Biochemist: The target is an aspartate kinase from Calditrichota, possibly a single domain of it, and the starting design is an 89-residue minibinder.

Target: MIKIGGLVDQTNLTMYAITSLKDRPGAAAEVLNLFAREHINLEYITEGCCQQNYASLVFCVNSEFSQKVDTIIRENIEEHANHIRKREYVCILGIYGPHFREKPAIAAHFCSVLGRAGINILGLSSSISTISAIIDIREREKALNALMQVFKLP

Starting design: SNRRIRFYLDEDWTPEEKAEMLSEALSQMEREVGDLPEEDREEIREFFEENREFFERVRRRGDVEFDEEEIERFKELFREFKERMEELF

Modelled complex:
Amino acid sequence: MIKIGGLVDQTNLTMYAITSLKDRPGAAAEVLNLFAREHINLEYITEGCCQQNYASLVFCVNSEFSQKVDTIIRENIEEHANHIRKREYVCILGIYGPHFREKPAIAAHFCSVLGRAGINILGLSSSISTISAIIDIREREKALNALMQVFKLP
Amino acid sequence: SNRRIRFYLDEDWTPEEKAEMLSEALSQMEREVGDLPEEDREEIREFFEENREFFERVRRRGDVEFDEEEIERFKELFREFKERMEELF
């Protein structure tokens, strides 16, 4: 059992992945500025790399904004990216606890718990105190049950 | 609500660890407010204004330690926050 300080779960989300921004330095910042100017809150932002300078930008929005995000992407981003992917009906599950950045095994346990439960991790992010994953909404209850078997709330 | 937050403190955590968790819990509360429509945000704004100085200390993550009375105050504010959020929905 691993002690944690809390849980966050967030539903009603749509995930976007924008890839191949390598030929335009600062392209990720331009994308983020577009959404900020339109007052669209991004619930989850990660940048993934393969063997290039830029590989992908993954983020979530509340699904009520998904049509507006689609419009912004179509009008401003599609010509600058090789692939844009959208996945509806996702959620974010996160745990938080002290010193997670100093305990790399916590992230491994988090991913292993979900993996052993057969749950596909669509995106992963970690910070000083938080580890979060994007998963299909239909896996939410199974994921919560699996996490609570390993991570102990006081 | 589209966002659910659970917050707990372990009695065995050091004062620094507890302060880190208070700061993280406040950050999560603020993100939950940021997800609200503008009209609903105004109803919760008074809650944050009434406790502005205390929350500013909480945001200083690790620079400030909290005694048991202050920790209990945060727990009560967290419960009040959750009640106000439930009333909006």

How does it sit?

Structural biologist: The binder's first strand pairs, backbone to backbone, with the target from Gly5 to Thr11. Its first helix lies across the target's Tyr96 to His99 and Ser129. Every structure and binding effect here is computed, not measured.

Biochemist: Does E24Y strengthen the binder's hold?

Structural biologist: No, predicted binding gets weaker. The binder's Glu24 rests against the target's Tyr96 and Ser129 and hydrogen-bonds to Thr130. With tyrosine, no reliable pose emerges; the ring may be too bulky.

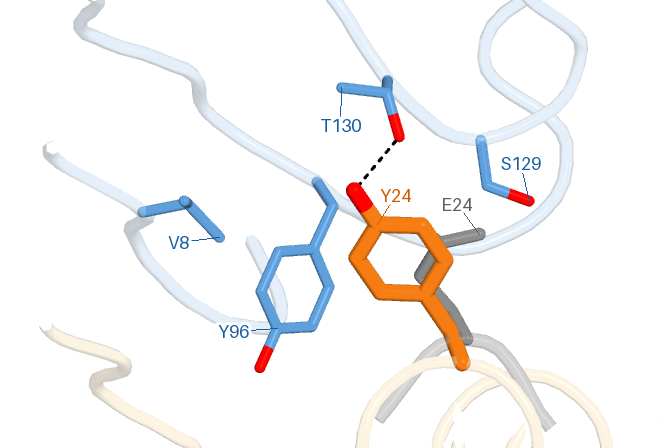
E24Y near the target's Tyr96, Ser129 and Thr130, with the old side chain gray, the new one orange and target residues blue. Dashes in these pictures mark polar contacts in a single prediction; the text follows the consensus of the predictions, so the two can differ.

Biochemist: What happens to binding with Y8F?

Structural biologist: It likely stays put. Either ring on the binder's strand touches the target's Leu153 and Pro154, and the backbone bond to Gly5 survives, so the hydroxyl seems dispensable.

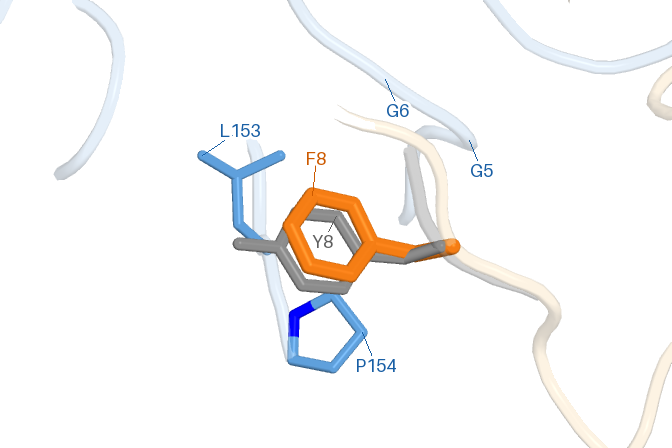
Y8F beside the target's Gly5, Leu153 and Pro154.

Biochemist: Is E17K bad news for binding?

Structural biologist: Yes, predicted binding suffers. The binder's helix lays Glu17 against the target's Pro98 and His99, while the lysine mutant has no dependable placement. Reversing the charge may not suit that loop.

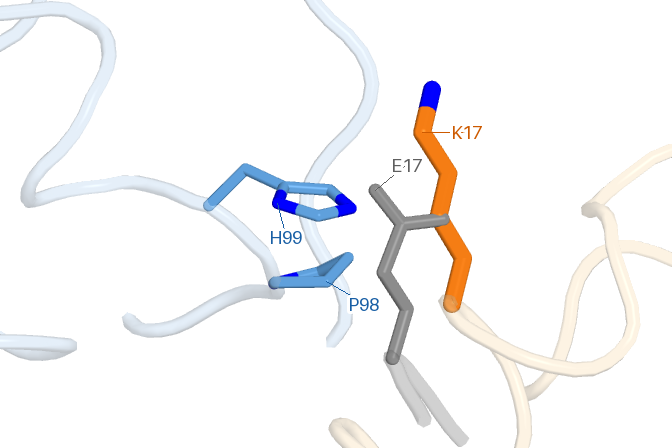
E17K beside the target's Pro98 and His99.

Biochemist: Is binding diminished with A25T?

Structural biologist: No, it is predicted to be greatly enhanced. The binder's Ala25 only grazes the target's Tyr96, whereas threonine hydrogen-bonds to it, plausibly securing the helix with little added bulk. Strand contacts shift too, with the binder's Arg4 gaining a salt bridge to the target's Asp9. This mutant becomes the parent.

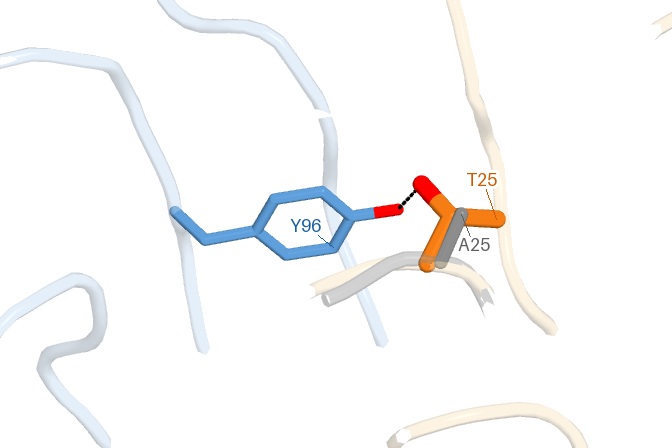
A25T beside the target's Tyr96.

Biochemist: Does R3D tighten the hold?

Structural biologist: No, modelled binding weakens. In this parent, the binder's Arg3 lies against the target's Val8 and Gln10 and forms a salt bridge with Glu43. Aspartate loses all that and just brushes the target's Asp9. It is probably too short, and unwelcome near acidic residues.

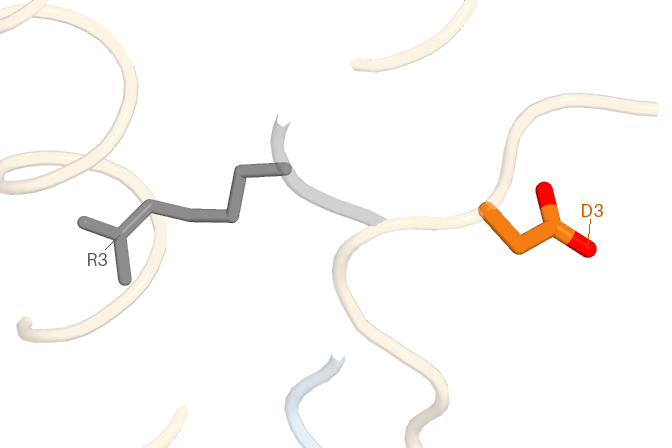
R3D with the old binder laid onto the new pose, and no target residue close enough to draw.

Biochemist: What does M21H do to binding?

Structural biologist: It likely goes down. Met21, on the binder's helix, nestles among the target's Gly5, Tyr96, Gly97 and Pro98. Histidine hydrogen-bonds to the Gly5 backbone but leaves Gly97, suggesting that a polar ring fits less well than a flexible, nonpolar chain.

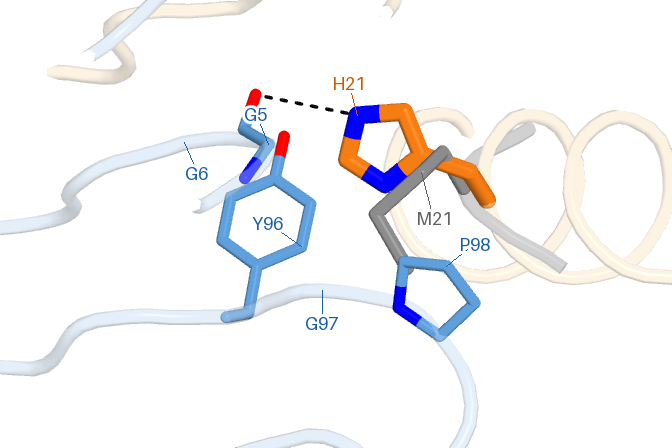
M21H among the target's Gly5, Tyr96, Gly97 and Pro98.

Biochemist: Is M21W bad news?

Structural biologist: Yes, predicted binding suffers badly. No trustworthy pose remains. Tryptophan is presumably too large for the space methionine fills.

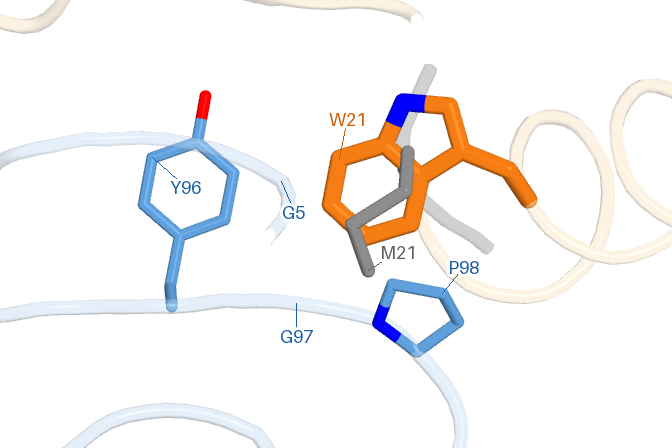
M21W among the target's Gly5, Tyr96, Gly97 and Pro98.

Biochemist: Is binding diminished with E24L?

Structural biologist: Yes, in the prediction. Leucine keeps glutamate's contacts with the target's Tyr96 and Ser129 and adds Gly97. However, the binder's Met21 loses Gly97, and its Glu20 loses a hydrogen bond to Ser129. Like tyrosine, leucine may fit this partly polar spot poorly.

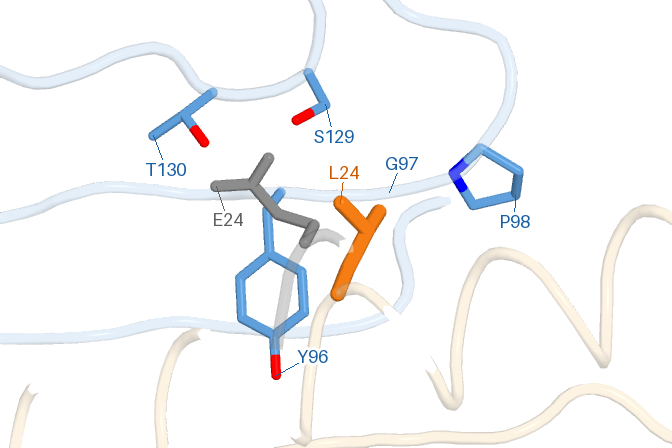
E24L near the target's Tyr96, Gly97 and Ser129.

Biochemist: Does M21Q strengthen binding?

Structural biologist: No, computed binding gets weaker. Glutamine hydrogen-bonds to the target's Gly5 backbone but gives up Gly97 and Pro98. As with histidine, the new bond apparently cannot repay the lost packing.

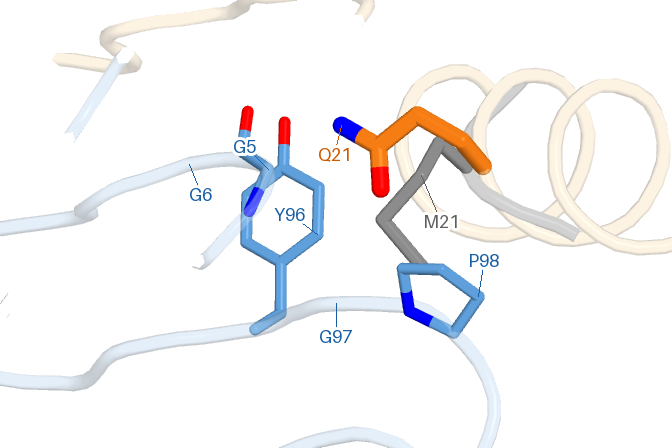
M21Q among the target's Gly5, Tyr96, Gly97 and Pro98.

Biochemist: What happens with Q28L?

Structural biologist: Binding likely drops sharply. Gln28, on the binder's helix, touches the target's Val8, while leucine meets Tyr96 instead. The binder's Ile5 also loses Val8, so packing there may be disturbed, though the contacts don't fully explain so large a drop.

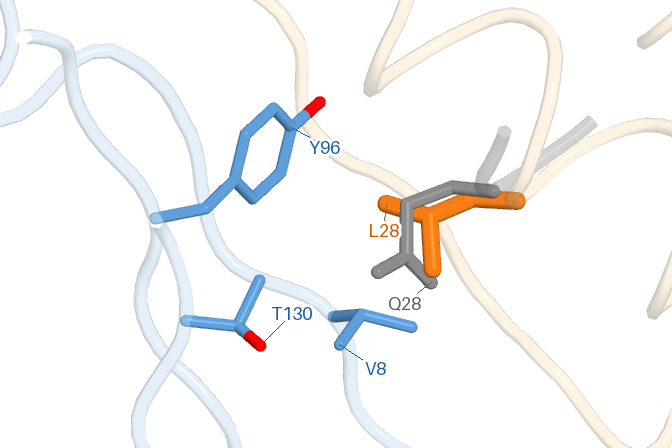
Q28L near the target's Val8, Tyr96 and Thr130.

Biochemist: Is R3Y bad news for binding?

Structural biologist: No, predicted binding rises. Tyrosine keeps arginine's packing against the target's Val8 and Gln10 without the salt bridge to Glu43, and the binder's Asn2 regains a contact with the target's Asn12. Given the aspartate result, covering this surface seems to matter more than positive charge. The parent now carries A25T and R3Y.

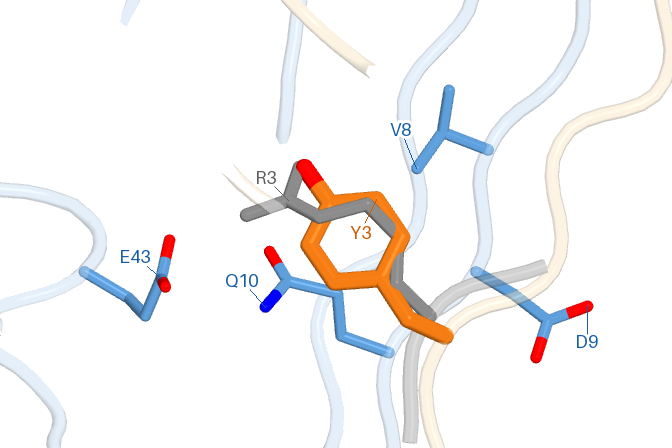
R3Y near the target's Val8, Gln10 and Glu43.

Biochemist: Is binding diminished with M21V?

Structural biologist: Yes, the predicted loss is large. Valine touches the target's Gly5, Tyr96 and Gly97 but misses Pro98, and the binder's Asn2 loses its backbone bond to the target's Thr11. Being nonpolar seems insufficient without methionine's length and flexibility.

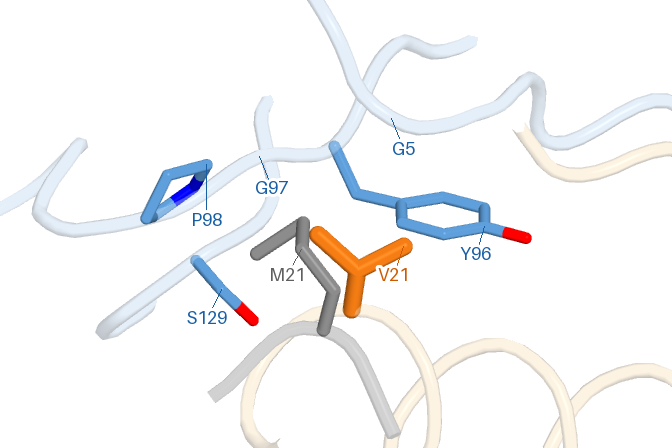
M21V among the target's Gly5, Tyr96, Gly97 and Pro98.

Biochemist: Does Y8F strengthen the hold in this parent?

Structural biologist: No, predicted binding stays roughly where it was. Phenylalanine keeps the target's Gly5 and Pro154 as partners and adds Leu153, to no evident benefit.

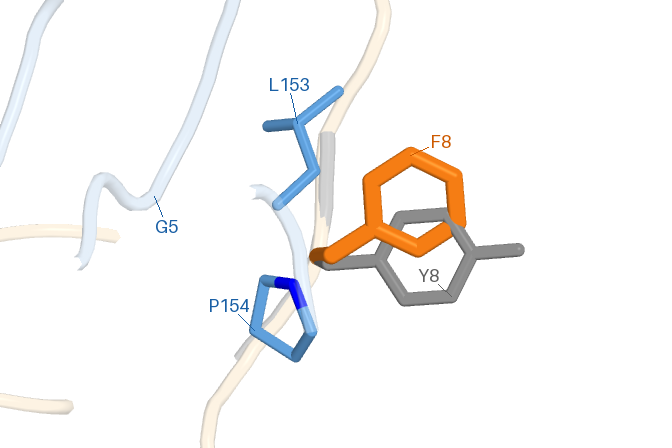
Y8F beside the target's Gly5, Leu153 and Pro154.

Biochemist: What happens with Y8G?

Structural biologist: Binding likely goes up. Glycine gives up the ring's contact with the target's Pro154 but keeps the backbone bond to Gly5. The binder's Asp10 and Trp13 regain packing against the target's Lys3, so removing the ring perhaps lets their loop settle closer. Y8G joins the parent.

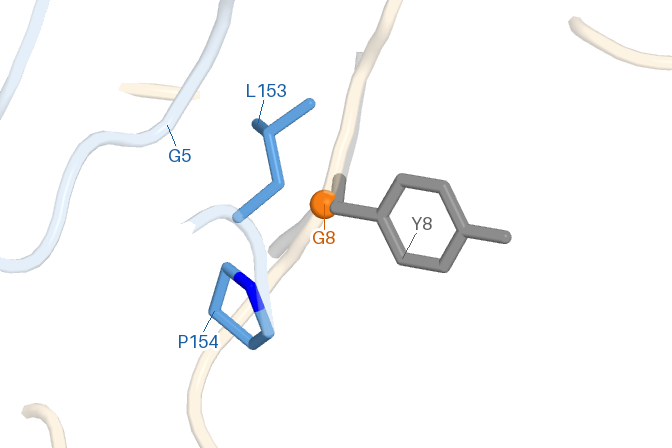
Y8G beside the target's Gly5, Leu153 and Pro154.

Biochemist: Is T25M bad news?

Structural biologist: Yes, modelled binding suffers severely. Methionine lacks the hydroxyl with which the binder's Thr25 bonds to the target's Tyr96, and no convincing pose is found. Alanine does give a pose, so bulk is probably part of the trouble.

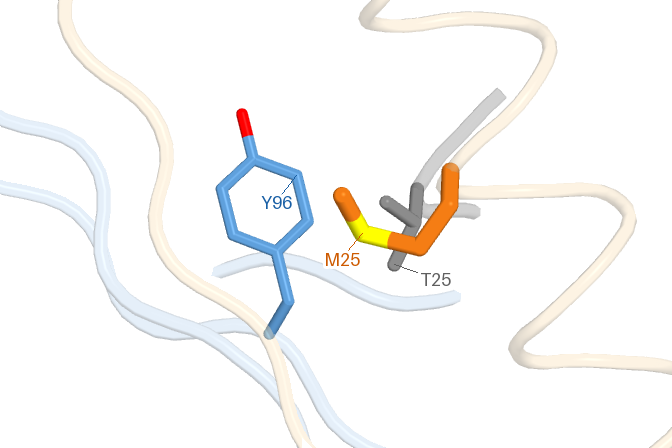
T25M beside the target's Tyr96.

Biochemist: Is binding diminished with R31K?

Structural biologist: No, it is predicted to be about the same. Arg31, on the binder's helix, only skims the target's Gln10 and Glu43, and lysine makes no lasting contact, so little seems at stake. The parent is unchanged.

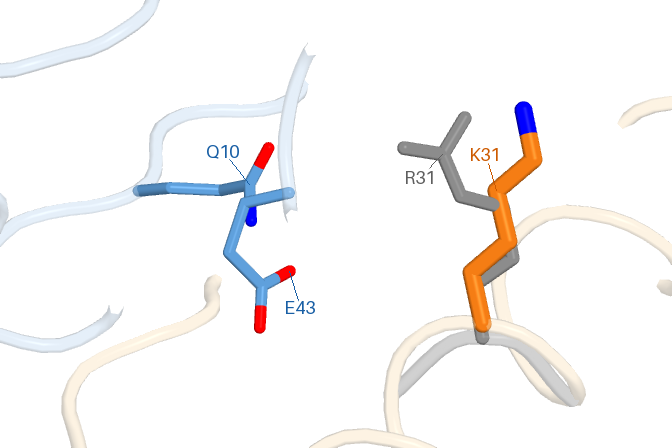
R31K near the target's Gln10 and Glu43.

Biochemist: Which design comes out best?

Structural biologist: The one carrying R3Y, Y8G and A25T. It has a confidently modelled interface and far better predicted binding than the start.

Final design: SNYRIRFGLDEDWTPEEKAEMLSETLSQMEREVGDLPEEDREEIREFFEENREFFERVRRRGDVEFDEEEIERFKELFREFKERMEELF

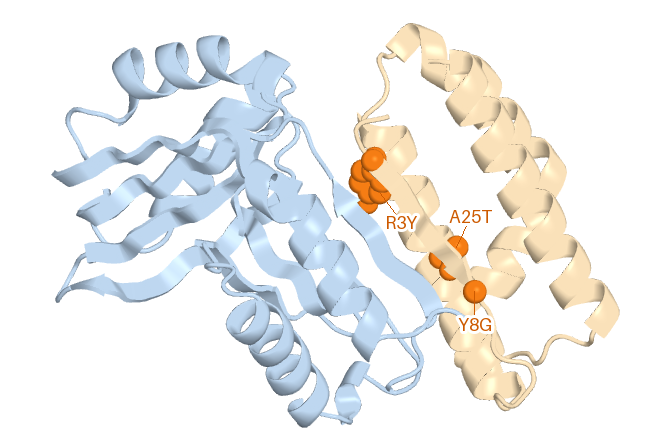
The whole final complex, with the target pale blue, the binder pale orange and side chains that differ from the start as orange spheres.

Biochemist: So what does this target want from a binder?

Structural biologist: The predictions favor a strand paired with the target's Gly5 to Thr11, beside a helix fitted closely against its Tyr96 to His99. On the binder's strand, they favor tyrosine at position 3, covering the target's Val8 and Gln10, and glycine at 8, where backbone pairing seems enough.

On the binder's helix, they favor a small hydrogen-bonding threonine at 25, facing the target's Tyr96, and a long, flexible methionine at 21, reaching the target's Gly97 and Pro98. Glutamates at 17 and 24 and glutamine at 28 beat the replacements tried, while 31 accepts either arginine or lysine.

They argue against aspartate at binder position 3, lysine at 17, polar, bulky or short branched residues at 21, tyrosine or leucine at 24, methionine at 25 and leucine at 28.